Editing a minibinder against FliW

The starting design was an 87-residue helical minibinder set against the strands and loops of FliW, a flagellar assembly factor from Synergistales. All structures and outcomes described here were computed, and none was measured in an experiment.

Target sequence: MGIKVQTIIMGEVEVDEKAIITFPNGLPGFGGAKRWFFAGEDEDVIKWMICLDCGHICLPVTSPEVVDPAYSPHIPEENLKRLRLSSLDEGVLMVVLNLPRDKPWMGTANLLAPIIINPSLRLGEQVVLMDERYSVRTPLVSEEERAKIEQSIEAPKRQGGEE

Starting binder sequence: MFKKALKKALKEFKKILPGYDESFFEKIEELVKKQDKKIRKKALILMSMIAEGPKILENSGGDSKEEIKEVFKEDLKNLLKYLEAKN

Here is the predicted structure of the unmutated complex.
């Protein structure tokens, strides 16, 4: 059975009830919305989570390993228990992205609060880690590269004058 | 420092909703200050994530500024409920 949802990025879509992921505690920063589904092809690096009840709310997400190949968070047992996961290996991890349209080099990922999904039970939770290795605004482009890009944009003349 | 970080977080909230009820932000501040160190840290992280929400929604397209502000107000209400439950 499908549920029709009016979305911004895809217009009206029909969502299989089996595709709905429930977040009993909501997603902080997005009005506490509890019912979400994913949009995007399996091979897409960036996927979209779309609010079932508010199709205009959509979030870009990606696998945390795309951002930090060494990502190795310690997930508290209580969070795994709420998700009915015996281990993190049974879950799917995603991180929320902020992708400024006018400044793509300023994009960030929230590695401090991964989204963890039990795909079998279609349950999700965004878990705030108490791990100082990770940041809510992890740059997708290194700080060095950001600085170089910012400098080139704000310098209307070529350095050194004449070529 | 906790107090400096809290003031910064509240300043971001007020920037997103200028002219919003000041007593509401004062209530959030009081409730966070009452918490133990672990909950204070979690509260500051949640406040940072909530303040990021309008930017993420704006960059994803489709929402008007008014709709984004309404989502943000709901986040603030949920934050207050969270803090009251810890008190």
């Amino acid at each position: 059975m499908g549920i029709k949802v009016q979305t911004i990025i895809m217009g009206e879509v029909e969502v299989d009830e089996k595709a709905i992921i429930t977040f009993p505690n909501g997603l902080p920063g997005f009005g506490g919305a509890k019912r979400w589904f994913f949009a995007g092809e399996d091979e897409d690096v960036i996927k979209w989570m779309i609010c079932l009840d508010c199709g205009h709310i959509c979030l870009p997400v990606t696998s945390p390993e795309v951002v930090d190949p060494a990502y190795s968070p310690h997930i508290p047992e209580e969070n795994l228990k709420r998700l009915r996961l015996s281990s993190l290996d049974e879950g799917v991890l995603m991180v929320v992205l902020n992708l400024p349209r006018d400044k793509p080099w300023m994009g960030t990922a929230n590695l401090l609060a991964p989204i963890i999904i039990n795909p079998s039970l279609r349950l999700g939770e965004q878990v705030v880690l108490m791990d100082e290795r990770y940041s809510v605004r992890t740059p997708l482009v290194s700080e060095e590269e950001r600085a170089k890009i910012e400098q080139s944009i704000e310098a209307p003349k070529r350095q050194g004058g004449e070529e | 420092m906790f107090k400096k970080a809290l003031k910064k977080a509240l300043k971001e909230f007020k920037k997103i909703l200028p002219g919003y009820d000041e007593s509401f932000f004062e209530k959030i501040e009081e409730l966070v200050k009452k918490q133990d160190k672990k909950i204070r840290k979690k509260a500051l992280i949640l406040m940072s994530m909530i303040a990021e929400g309008p930017k993420i929604l704006e960059n994803s397209g489709g929402d008007s500024k008014e709709e984004i502000k309404e989502v943000f107000k709901e986040d603030l209400k949920n934050l207050l409920k969270y803090l009251e439950a810890k008190n």

The binder's third helix supplied most of the interface. Its I45, L46 and M49 covered a largely nonpolar patch around target P28, L112, A113 and V128. Binder S48, E52 and N59 made polar contacts in the region of target N98 and R137, while binder I56 and L57 leaned on target F30. The fourth helix met the target loop from G29 to G31.

Each candidate was made from the best design so far, called the reference, and compared with it. Edited positions always belong to the binder.

The first candidate combined M to K at position 49 with N to K at position 59. M49 had nestled among target P28, A113, Q126 and V128, while N59 had hydrogen-bonded to target N98 and touched L99 and P100. The pair yielded a binder predicted to grip less firmly than the reference. No reliable pose emerged. Burying a charge at position 49 may have been costly, but the two effects could not be separated.

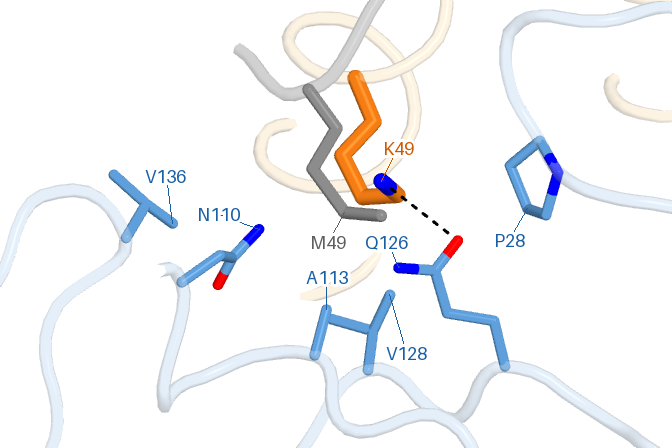
M to K at position 49, with the old side chain gray, the new one orange, and target residues including P28, A113 and V128 blue. Here and below, any dashes link polar atoms that lie close in one sampled model; a bond that most other predictions lack is treated as absent in the text.

Next came D to A at position 75. The aspartate had hydrogen-bonded to the backbone of target G29, F30 and G31. With this edit, we saw much looser predicted binding, and the binder could not be placed with confidence. A carboxylate suits a loop presenting backbone NH groups, so alanine probably removed an important anchor.

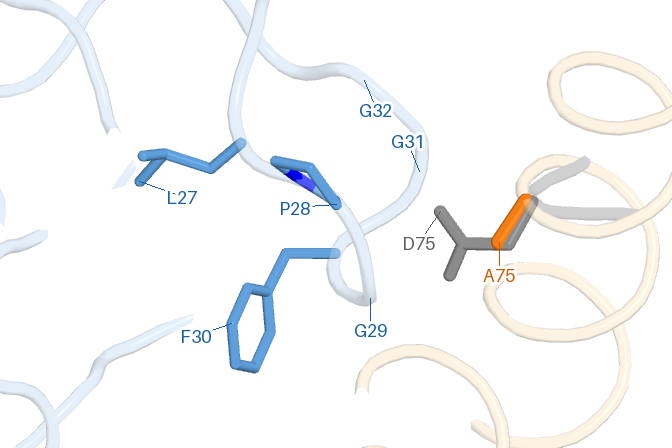
D to A at position 75, overlaid on the earlier pose beside target G29, F30 and G31.

Another candidate paired I to L at position 50 with E to Y at position 52. I50 had grazed target G29, and E52 had formed a hydrogen bond with target N98 and a salt bridge with R137. Predicted binding deteriorated sharply, leaving the pose uncertain. Tyrosine cannot replace the salt bridge, a plausible cause, although the leucine may also have contributed.

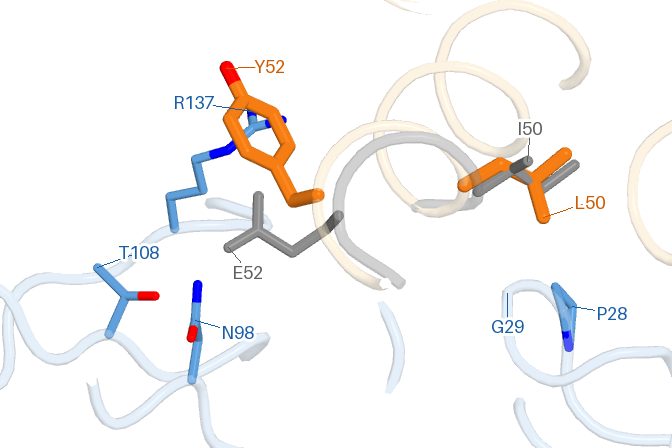
I to L at position 50 and E to Y at position 52, overlaid on the earlier pose near target G29, N98 and R137.

I to H at position 50 changed only the residue that skimmed target G29. When this edit was made, modelled binding went far down, with no dependable pose. So light an original contact did not explain the loss, though a polar ring might have disturbed the binder's own packing.

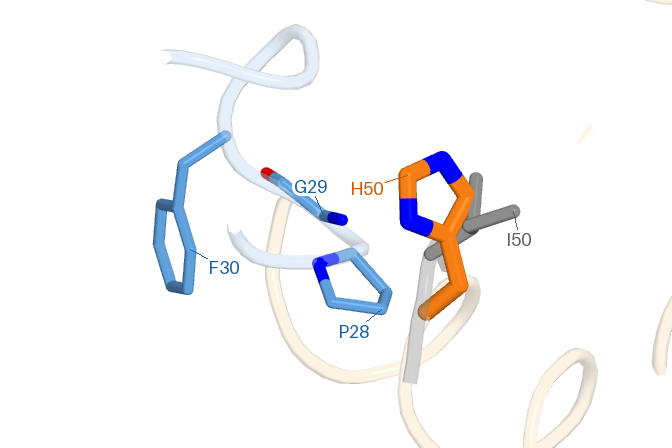
I to H at position 50, overlaid on the earlier pose beside target P28, G29 and F30.

K to M at position 41 replaced a lysine that lay against target M130 and formed a salt bridge with E132. The resulting binder was expected to hold the target less firmly than the reference. Its placement was uncertain, but methionine offers similar length without charge, suggesting that the salt bridge had been useful.

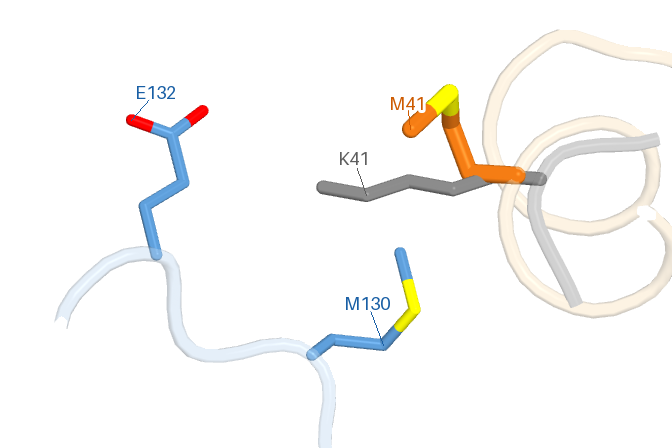
K to M at position 41, with target M130 and E132.

G to F at position 62 altered a loop glycine that only brushed target I8. Introducing it gave much tighter predicted binding, and this candidate became the reference. The new ring packed against target H56 and I57. Binder E67 also gained a hydrogen bond to target H56, while binder D63 lost contact with that histidine. Phenylalanine probably helped by covering surface that glycine, lacking a side chain, had left exposed.

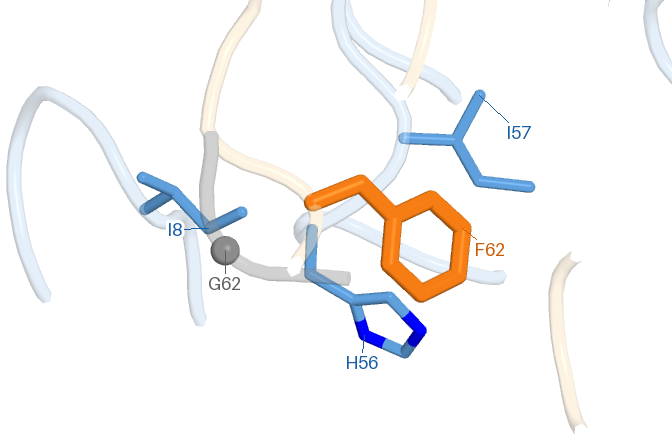
G to F at position 62, with target I8, H56 and I57.

With F62 carried forward, K to E at position 41 was combined with N to G at position 59. The lysine had contacted target M130 and E132, and the asparagine target N98, L99 and P100. Computed binding weakened versus the reference. E41 still touched M130 but made no salt bridge, and G59 scarcely reached target L99 and R101. Binder E52, F62 and E67 also lost contacts. An acid near target E132, the missing hydrogen bond to N98, or a more flexible helix could each have been responsible.

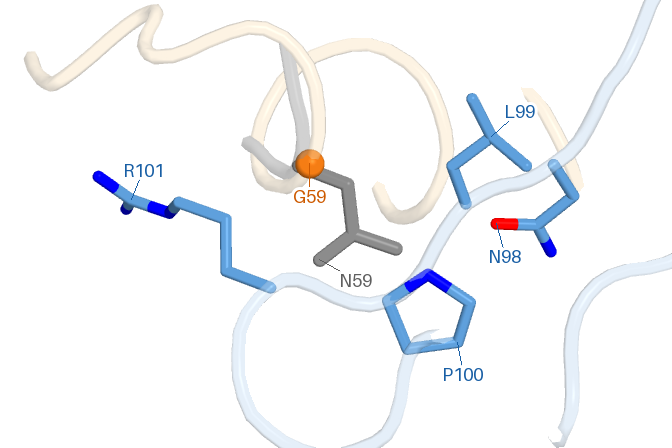
N to G at position 59, with target N98, L99, P100 and R101.

K to W at position 42 came together with V to H at position 71. The old residues had rested on target V128 and F30, respectively. With both edits made, predicted binding fell steeply. The binder adopted a different pose, with W42 against target V141, S142 and E145, and H71 against target R101. Tryptophan's bulk or histidine's polarity may have fitted the original site poorly.

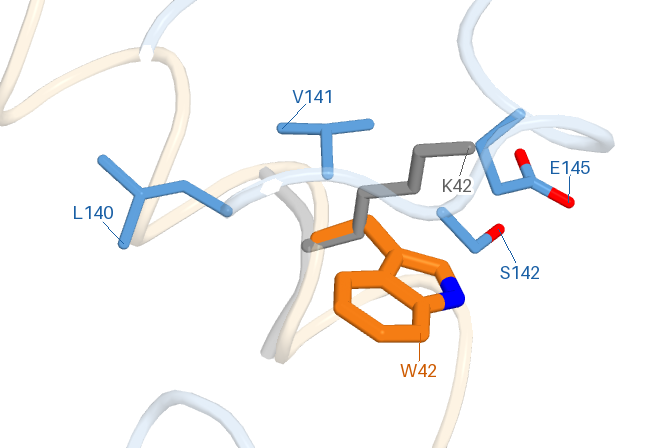
K to W at position 42 near target V141, S142 and E145, with the old binder overlaid on the new pose.

M to V at position 49 shortened the side chain that reached target P28, A113, Q126 and V128. This produced a binder with a weaker modelled grip than the reference. Valine retained only P28. Binder I56 gained contact with target L59, but binder E52 and F62 lost some packing, and binder K55 approached the similarly charged target R137. Valine was apparently too short to fill methionine's place.

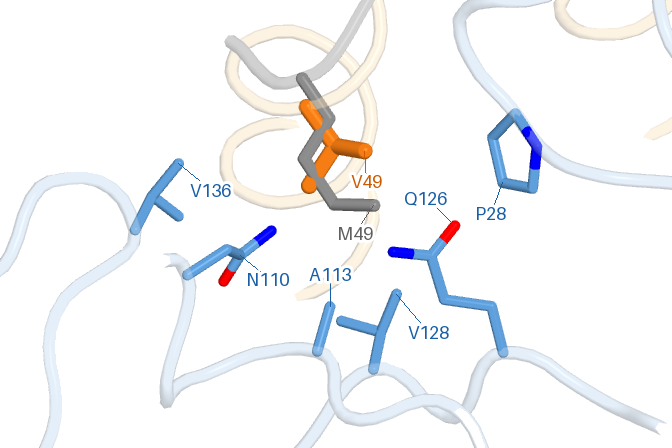
M to V at position 49, with target P28, A113, Q126 and V128.

I to M at position 45 exchanged the nonpolar residue lying on target L112 and V128. On introducing it, we saw far looser computed binding. Methionine kept both partners, while binder M49 gained target V136 and binder E52 stopped packing on target N98. These small shifts did not account for the loss; perhaps the stiffer, branched isoleucine fitted more snugly.

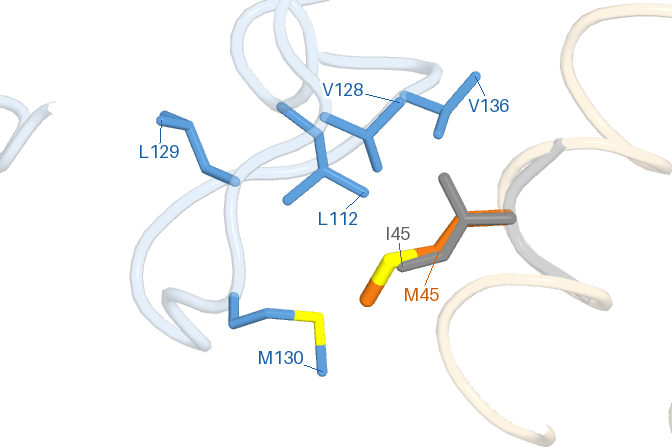
I to M at position 45, with target L112, V128 and V136.

G to N at position 53 added a side chain where glycine had lightly touched target G29 and F30. Predicted binding deteriorated greatly. Asparagine packed on both and hydrogen-bonded to the G29 backbone, but binder M49 lost target P28 and Q126, and binder I56 lost target F30. The added bulk likely wedged the helix away, costing more than the new bond returned.

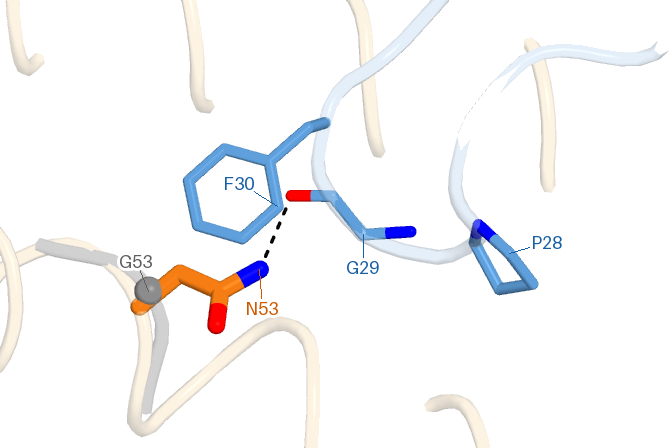
G to N at position 53, with target P28, G29 and F30.

In the fourth helix, E to Q at position 67 accompanied E to K at position 74. E67 had hydrogen-bonded to target H56, and E74 had rested on target G31. When these edits were made, predicted binding went up, and both joined F62 in the new reference. Q67 had no persistent target contact and K74 still lay on G31, so the contacts did not explain the gain. A less negative binder surface may have helped, but neither edit could be credited alone.

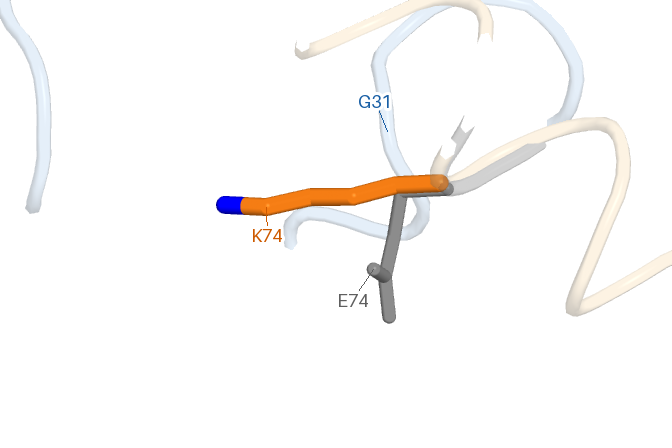
E to K at position 74, with target G31.

G to N at position 53 was then paired with D to S at position 75. Glycine had skirted target G29 and F30, and aspartate had bonded to that loop's backbone. The edits yielded a binder predicted to grip far less firmly than the reference. Its pose changed, with N53 hydrogen-bonding to the backbone of target R101 and S75 touching target P104. Crowding the original loop while removing its anchor probably disfavored the earlier arrangement.

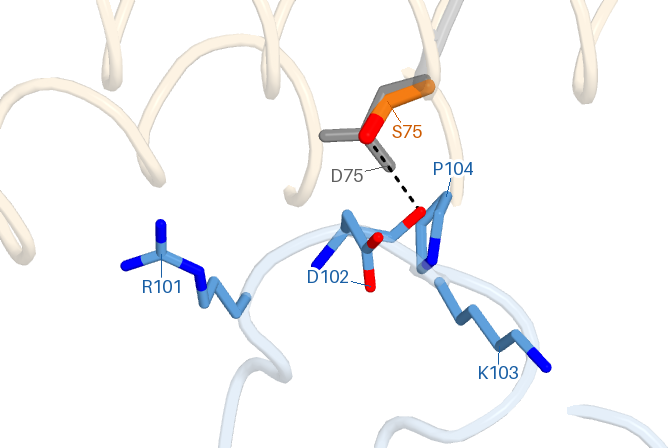
D to S at position 75 near target R101 and P104, with the old binder overlaid on the new pose.

N to I at position 59 replaced a residue that hydrogen-bonded to target N98, packed on L99 and P100, and by now shared a backbone hydrogen bond with R101. Introducing it gave much looser modelled binding. Isoleucine preserved the packing but neither bond. Binder L46 also lost target V128, and binder S48 lost its backbone hydrogen bond with target R137. The site seemed to need asparagine's polar amide.

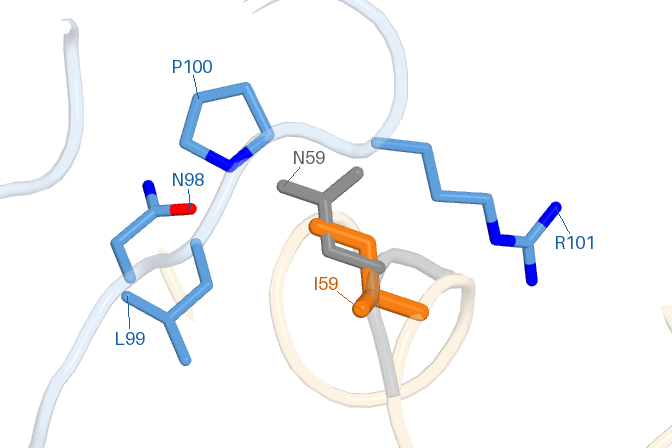
N to I at position 59, with target N98, L99, P100 and R101.

M to V at position 49 was also tried with P to W at position 54. Methionine had contacted target P28, A113, Q126 and V128, whereas proline had no lasting target contact. Computed binding declined sharply versus the reference. Valine again kept only P28, and W54 just grazed target G29. Binder K42 and L46 came off target V128, binder S48 lost its backbone bond with target R137, and binder K55 neared that arginine. Valine had been unfavorable alone, and tryptophan may have added to the cost.

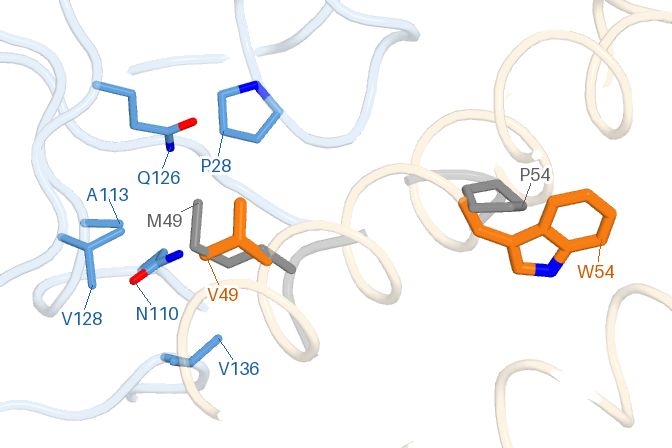
M to V at position 49 and P to W at position 54, with target P28, A113, Q126 and V128.

The best design overall carried G to F at position 62, E to Q at position 67 and E to K at position 74. It was predicted to bind far better than the start, with a confidently modelled interface.

Final binder sequence: MFKKALKKALKEFKKILPGYDESFFEKIEELVKKQDKKIRKKALILMSMIAEGPKILENSGFDSKEQIKEVFKKDLKNLLKYLEAKN

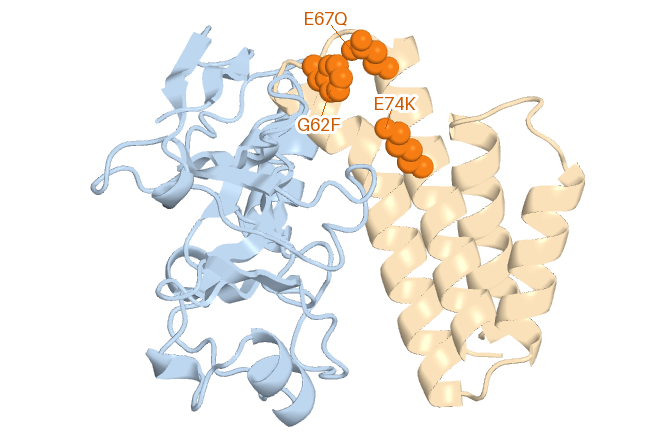
The final complex, with the target pale blue, the binder pale orange and the side chains that differ from the start as orange spheres.

Against this target, the predictions favored closely fitted nonpolar side chains: binder I45 on target L112 and V128, a long M49 reaching from target P28 to V128, and an aromatic F62 against target I8, H56 and I57. Binder I56, L57 and V71 covered target F30. The favored polar partners were K41 for target E132, N59 for target N98, and D75 for the target backbone from G29 to G31. E52 beside target R137, and Q67 with K74, were supported only by paired edits.

The predictions also favored keeping I50 and leaving position 53 as glycine. They argued against stripping out polar anchors, shortening M49, or adding bulk where the helix passed close to the target loop, even when that bulk made new contacts.